The target was a DinB-like domain-containing protein from Bacteroidota. Its binding site combined a largely hydrophobic helical surface with neighboring loops.

Target sequence: MQSEKLIQLLMDHTRDSINQAEKLKNDTIQTLTWRENPASWNILECLEHLNLYGDYYLPEIKDKIKNSKTSSETHFNSGFLGGYFAKSMLPKEKLNKMKTFKDKNPLNSELDKSVIDKFINQQFELLALLEQSKKVSLNRIKIPTSLSRLLRLKLGDTFQFFIHHILRHLNQIDTIKESIKKTVPVHELS

Starting minibinder, 65 residues: QELSPEEARAAADAAERDFDGSREDMEAFVRKAERFSRRPLPEDDPYSDSLPQLANAFRRVLRRQ

Folding the sequences together gives this model.
């Protein structure tokens, strides 16, 4: 795939994520904290899960780009493992609740609307990093995964994985909103 | 679903290239991935789809002598 086209596609996804999150600011705290059942995440918990991933990946990506001696390339070639991770993070139709590693589990955290602002700020930082990545090698820069610092994947695969994971949980948020419409009478919503 | 012999070799080569640890570190990671994959959970963790294939790739590396 052409590197610039990949970066542009990922920037477009990130802009769409920002637009979706800005709309969430208009929802009431009751909507944002609604649960289908005690083991399900609410909307704020989905965003906090994403924020925890951003807290790890954004500094790692920033440091590796800043310290890079690599040059840009015309083509990005997905790695075998990195490409598999990126593909597996695409939204799943029936994913209604999430279990994750302990350090990324938002369930029962005390959350408020500031979670939305943090997510949006992370997306703007991500846009800046995507723009900066036009000048470096998506193939040769390696990012340690949050699974293990000993497992390091290409920058381009890391961007795809990270952004696809965002899309997955934003789709989960859409599913939560559909569930609210089906189970909560309209007069109880803002 | 099942990798061809060539695909399995490519996965193992990638795992060996992308992992910056000792064989002992790799064995520990495989045990971690196997424990997580055996939990009787719905498909509600984005890593659950990747962990079995990742563990298989590392097991192939570990069997190389």
């Amino acid at each position: 795939m052409q590197s610039e086209k990949l970066i542009q596609l990922l920037m477009d996804h990130t802009r769409d994520s920002i637009n979706q999150a800005e709309k969430l600011k208009n929802d009431t705290i009751q909507t944002l904290t609604w649960r289908e059942n005690p083991a399900s995440w609410n909307i704020l918990e989905c965003l906090e899960h994403l924020n925890l991933y951003g807290d790890y990946y954004l500094p790692e990506i920033k440091d590796k780009i800043k310290n890079s001696k690599t040059s840009s390339e015309t083509h990005f070639n997905s790695g075998f493992l990195g490409g598999y991770f990126a593909k597996s993070m695409l939204p799943k139709e029936k994913l209604n609740k999430m279990k994750t590693f302990k350090d990324k589990n938002p369930l029962n955290s005390e959350l408020d609307k500031s979670v939305i602002d943090k997510f949006i700020n992370q997306q703007f930082e991500l846009l800046a990093l995507l723009e900066q990545s036009k000048k470096v090698s998506l193939n040769r820069i390696k990012i340690p995964t949050s699974l293990s610092r000993l497992l390091r994947l290409k920058l381009g695969d890391t961007f795809q994985f990270f952004i696809h994971h965002i899309l997955r949980h934003l789709n989960q948020i859409d599913t939560i909103k559909e569930s609210i419409k089906k189970t909560v009478p309209v007069h109880e919503l803002s | 679903q099942e990798l061809s012999p060539e695909e399995a070799r490519a996965a193992a080569d990638a795992a060996e290239r992308d992992f910056d640890g000792s064989r002992e570190d790799m064995e520990a990671f495989v045990r971690k991935a196997e424990r997580f994959s055996r939990r009787p959970l719905p498909e509600d963790d984005p890593y659950s789809d990747s962990l079995p294939q990742l563990a298989n790739a590392f097991r192939r590396v570990l069997r190389r002598q």

The site included target Phe80, Leu81, Tyr84 and Phe85 on the helical surface, one loop around Met98 and Lys99, and a leucine-rich stretch from Leu147 to Leu153. All structures and binding effects here came from evaluating computed interfaces, and none was measured. Each candidate added mutations to the working design, the best binder so far, and was compared with it.

## Candidate 1

Relative to the starting design, Gly21→Ile with Asp44→Leu was predicted to strongly disfavor complex formation. In the binder's loops, Gly21 had grazed target Leu150, while Asp44 had rested against target Met98 and shared a backbone hydrogen bond with Lys99. The candidate could not be placed reliably, leaving the cause unclear.

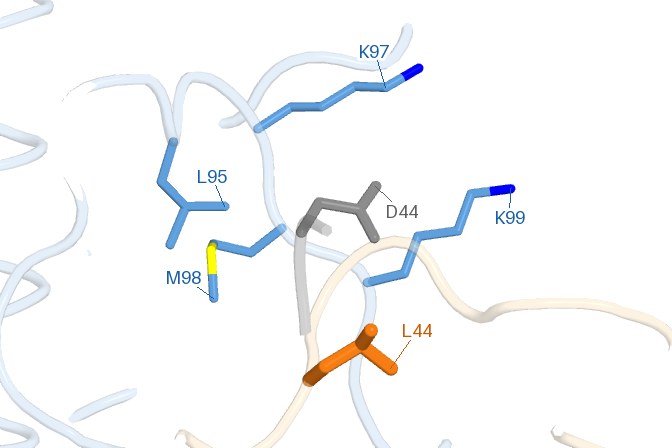
Asp44→Leu overlaid on the earlier pose, with the old side chain gray, the new one orange, and target Leu95, Lys97, Met98 and Lys99 blue. Only one of the repeated predictions is pictured each time, with dashes for its possible hydrogen bonds; the description keeps to bonds found in a majority of the models.

## Candidate 2

The thing to know about Asp44→Gly is that it left the predicted interaction about the same. Glycine gave up the backbone hydrogen bond to target Lys99 and only brushed Met98 and nearby residues, suggesting that the aspartate's contacts were dispensable. The starting design was retained.

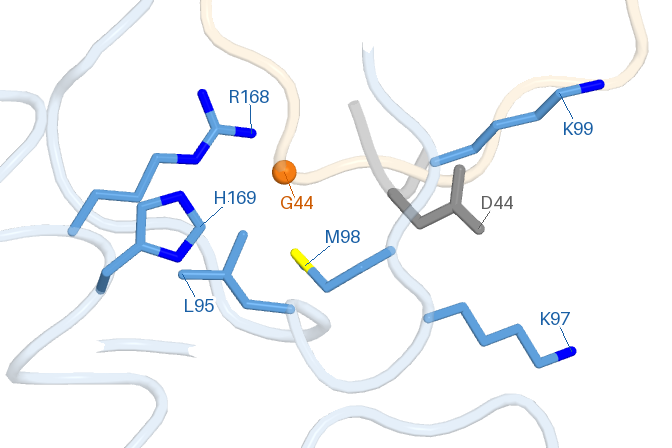
Asp44→Gly beside target Met98, Lys99, Arg168 and His169.

## Candidate 3

Carrying Pro42→Asp, Asp44→Gly and Leu51→Tyr, the candidate was predicted to be a much stronger binder. Loop residue Asp42 lay against target Lys99, whereas proline had only skimmed Lys97. In helix 3, Tyr51 reached target Leu147, replacing leucine's marginal contact with Phe101. Binder Gly44 touched the target only lightly.

An acid near lysine and an aromatic ring against leucine were both plausible gains, though neither was isolated. All three mutations entered the working design.

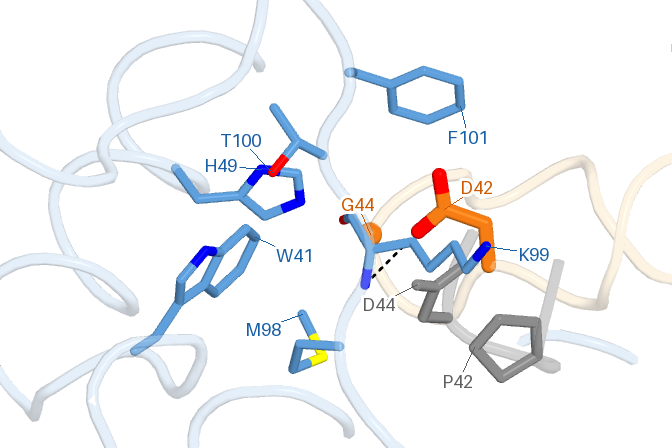
Asp44→Gly and Pro42→Asp near target Trp41, His49, Met98 and Lys99, with the old binder overlaid on the new pose.

## Candidate 4

With Asp18→Met, Gly44→Asp and Pro46→Ile, the binder formed a far weaker modelled interaction. Asp18 in helix 1 had bonded backbone to backbone with target Arg152 and contacted Leu153. Loop residue Pro46 had nestled among target Tyr53, Met89 and Phe161. Either anchor may have been disturbed, but no dependable pose emerged to show this.

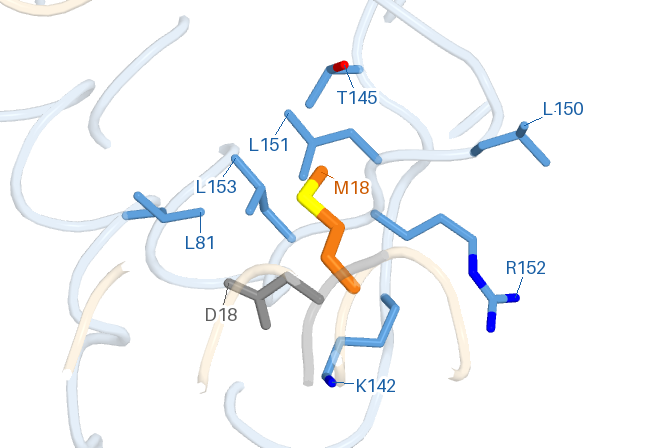
Asp18→Met overlaid on the earlier pose, near target Leu151, Arg152 and Leu153.

## Candidate 5

The loop mutations Glu43→His and Tyr47→Ile made predicted binding much worse. Binder Tyr47 had hydrogen-bonded to target Tyr57 and lain against Phe85, Leu147 and Phe161. Isoleucine kept some hydrophobic contact but reached neither target Tyr57 nor Phe161, perhaps being too short. Binder His43 also lost glutamate's hydrogen bond to the target Asn96 backbone, so either mutation could have contributed.

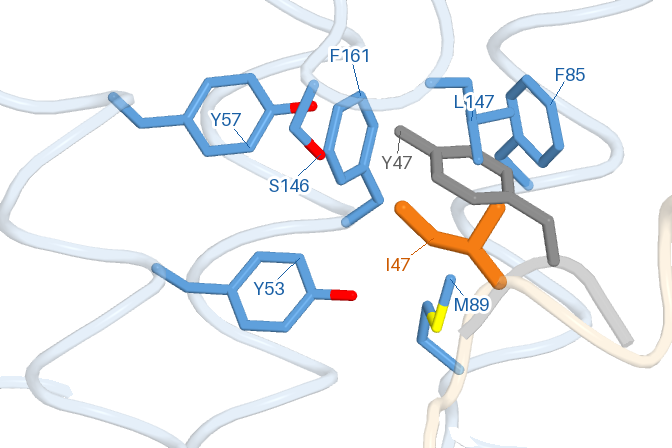
Tyr47→Ile among target Tyr57, Phe85, Met89, Leu147 and Phe161.

## Candidate 6

Scoring Ala14→Val with Arg35→Gln suggested far poorer predicted binding. Ala14 in helix 1 had lightly touched target Phe80 and Leu81, while Arg35 in helix 2 had made no consistent contact. Branched valine may have crowded the interface, although the candidate's placement was too uncertain to tell.

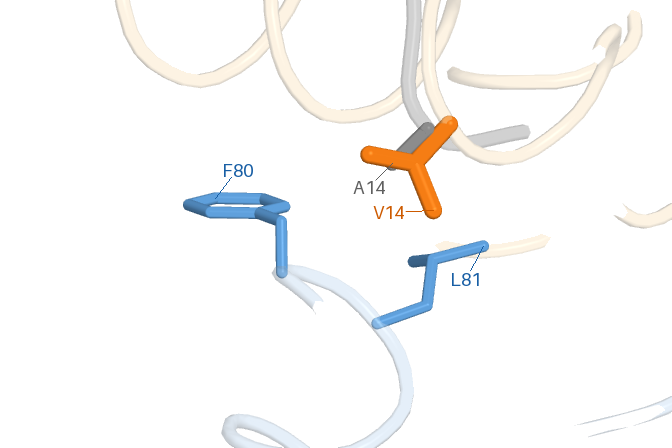
Ala14→Val facing target Phe80 and Leu81.

## Candidate 7

Relative to the working design, Asp18→Ser, Lys32→Leu and Tyr47→Phe seemed to strongly disfavor the modelled complex. Binder Ser18 kept the backbone bond to target Arg152 but lost contact with Leu153. Leu32 in helix 2 gave up lysine's hydrogen bond to the target Leu147 backbone. Binder Phe47 preserved the ring's packing but lacked the hydroxyl that had bonded to target Tyr57. Together, these losses suggested that polar contacts mattered even on this greasy surface.

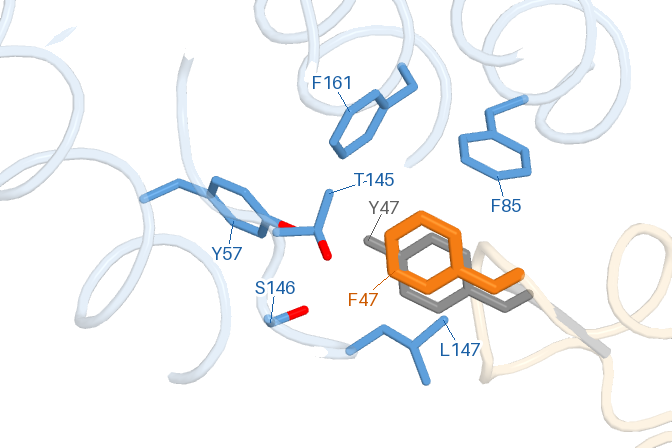
Tyr47→Phe among target Tyr57, Phe85, Ser146, Leu147 and Phe161.

## Candidate 8

The main point about Asp25→Glu with Ala33→Leu, both in helix 2, is that they strengthened the predicted interaction. Glutamate leaned on target Leu150 as aspartate had, while leucine just reached target Leu147, where alanine had made no steady contact. Longer side chains may have fitted more snugly, but the contacts explained little. Both were carried forward.

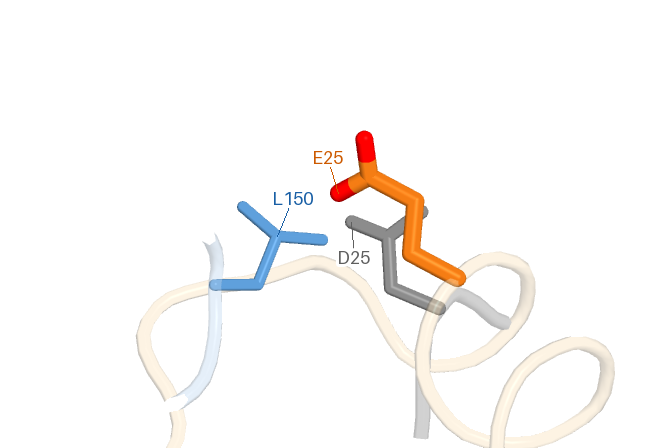
Asp25→Glu beside target Leu150.

## Candidate 9

Carrying Glu43→Val, Tyr47→Lys and Ser50→Ile, the candidate was expected to be a weaker binder. Binder Val43 lost contact with target Leu95 and Met98. Binder Lys47 kept neither tyrosine's packing nor its hydrogen bonds to target Tyr57 and Ser146, plausibly because a charge suited that hydrophobic pocket poorly. Ile50 in helix 3 still met target Tyr84 and Phe85, although the whole pose shifted.

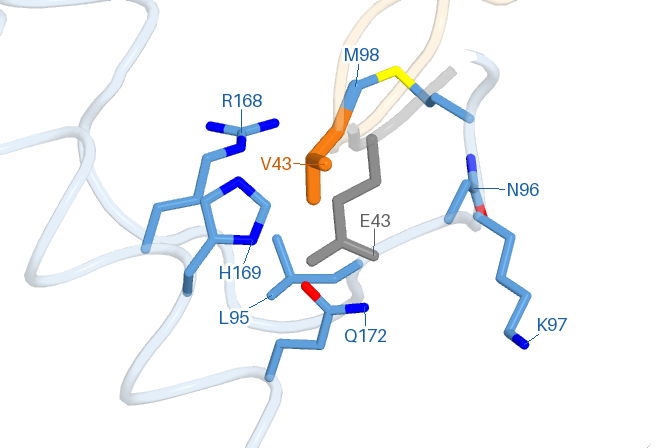
Glu43→Val near target Leu95, Asn96 and Met98.

## Candidate 10

With Asp42→Ala, the binder formed a weaker computed interaction than the working design. Alanine sat against target Lys99, whereas the aspartate had by then only skimmed Met98, Lys99 and Thr100, so packing did not explain the loss. The acid may have offered attraction to nearby target lysines or helped shape the binder's loop.

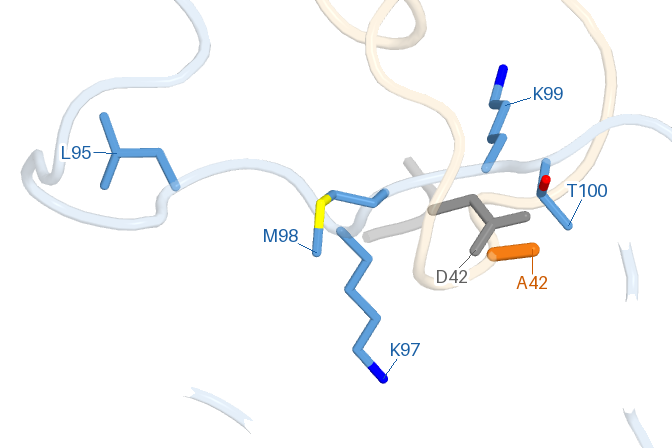
Asp42→Ala beside target Lys97, Met98, Lys99 and Thr100.

## Candidate 11

Together, Asp18→Leu, Glu25→Ala and Ser50→Ala made the design bind far worse in the prediction. Each binder helix was affected: Asp18 had contacted target Arg152 and Leu153, Glu25 had met target Leu150, and Ser50 had adjoined target Tyr84 and Phe85. Without a trustworthy pose, the loss could not be traced further.

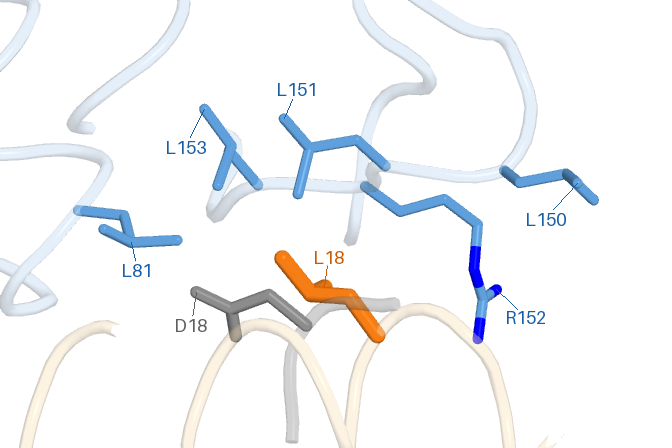
Asp18→Leu overlaid on the earlier pose, near target Leu81, Arg152 and Leu153.

## Candidate 12

Scoring Phe29→Met, Pro46→Phe and Asp49→Tyr pointed to much poorer predicted binding. Phe29 in helix 2 had covered target Leu147, Ser148 and Leu151, but methionine merely grazed Ser148. Tyr49 in helix 3 traded a salt bridge with target Lys92 for a backbone hydrogen bond to Tyr84. Binder Phe46 kept proline's partners and added target His165, yet binder Glu43, Tyr47 and Tyr51 all lost contacts, perhaps displaced by the added bulk.

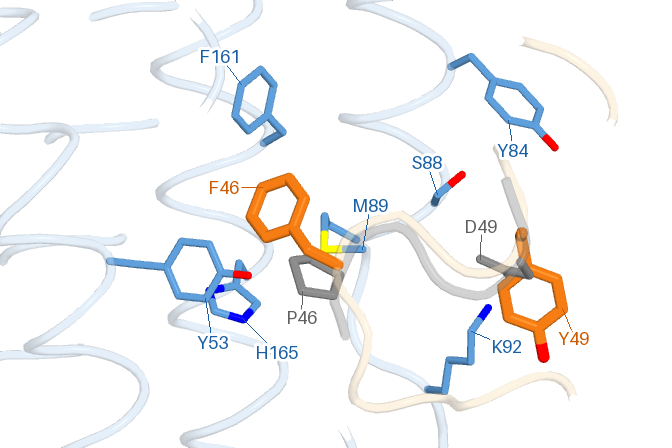
Pro46→Phe and Asp49→Tyr among target Tyr53, Tyr84, Met89, Lys92, Phe161 and His165.

## Candidate 13

Relative to the working design, Ala10→Arg, Asp49→Ile and Tyr51→Phe were predicted to disfavor complex formation. Arg10 in helix 1 stayed against target Phe80, and binder Phe51 kept target Leu147 while adding Phe101. Uncharged binder Ile49 could not pair with target Lys92, making the lost salt bridge a plausible but unproven cause.

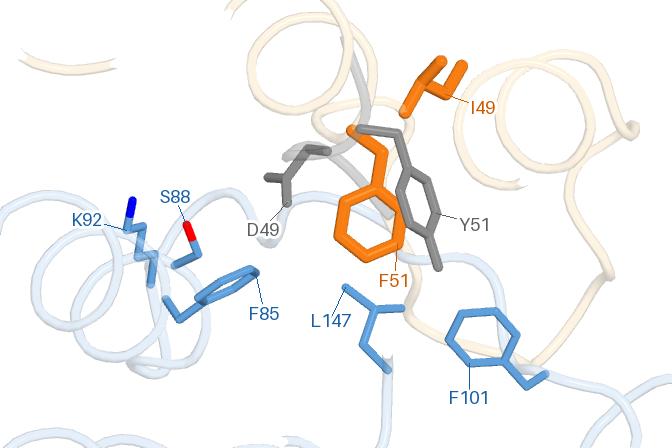
Tyr51→Phe and Asp49→Ile near target Lys92, Phe101 and Leu147.

## Candidate 14

The thing to note about Asp42→Trp with Tyr47→Val is that they weakened the modelled interaction. The pose shifted, taking binder Trp42 from the vicinity of target Lys99 to Asn105. Binder Val47 left tyrosine's pocket for target Lys97 and Met98, and binder Pro46 lost target Tyr53 and Phe161. The new contacts apparently did not compensate.

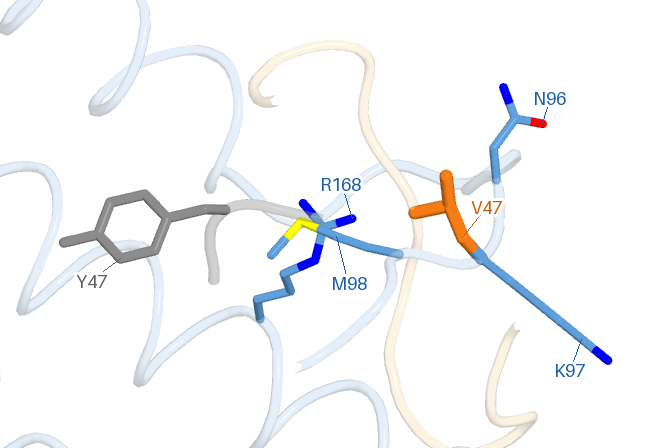
Tyr47→Val near target Asn96, Lys97, Met98 and Arg168, with the old binder overlaid on the new pose.

## Candidate 15

Carrying Gln53→Met, the candidate was predicted to be a stronger binder. Glutamine in helix 3 had scarcely reached target Tyr84, whereas methionine settled against both Leu81 and Tyr84. Binder Glu7 also gained contact with target Phe80. A flexible, nonpolar side chain probably suited this hydrophobic patch better than an amide, and the mutation was kept.

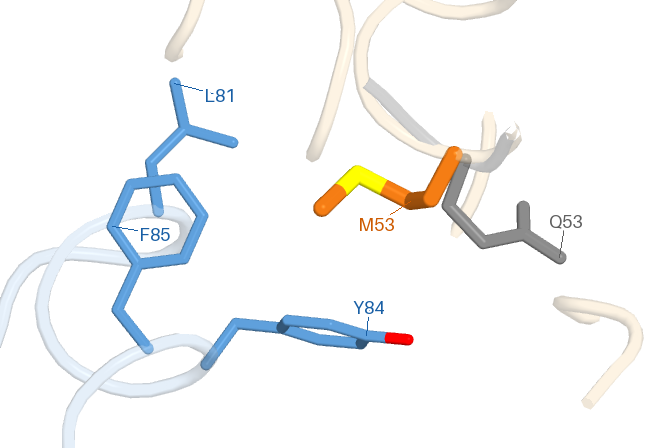
Gln53→Met beside target Leu81, Tyr84 and Phe85.

## The resulting design and the target's preferences

Candidate 15 was the best overall, with far better predicted binding than the start and a confidently modelled interface. It carried Asp25→Glu, Ala33→Leu, Pro42→Asp, Asp44→Gly, Leu51→Tyr and Gln53→Met.

Final sequence: QELSPEEARAAADAAERDFDGSREEMEAFVRKLERFSRRPLDEGDPYSDSYPMLANAFRRVLRRQ

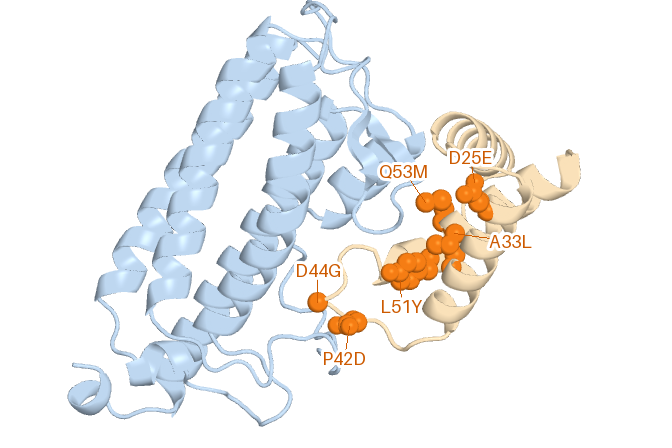
The final complex, with the target pale blue, the binder pale orange, and side chains differing from the start as orange spheres.

The predictions favored broad hydrophobic coverage. Binder Ala10, Ala11 and Ala14 presented a low surface to target Phe80 and Leu81, while binder Ser50, Met53 and Leu54 covered target Leu81, Tyr84 and Phe85. The binder's aromatic Phe29 and Tyr51 met target Leu147, and its compact Pro46 and hydrogen-bonding Tyr47 fitted around target Phe161.

They also favored polar support: backbone bonds from binder Asp18 and Asp20 to target Arg152 and Leu150, binder Lys32 reaching the target Leu147 backbone, and acids at binder positions 42 and 49 near target Lys99 and Lys92.

The predictions argued against replacing binder Asp18, Pro46, Tyr47 or Asp49, since every candidate that did so fared worse, although always with other mutations present. The cleanest evidence came from single mutations, which favored aspartate over alanine at binder position 42 and methionine over glutamine at position 53.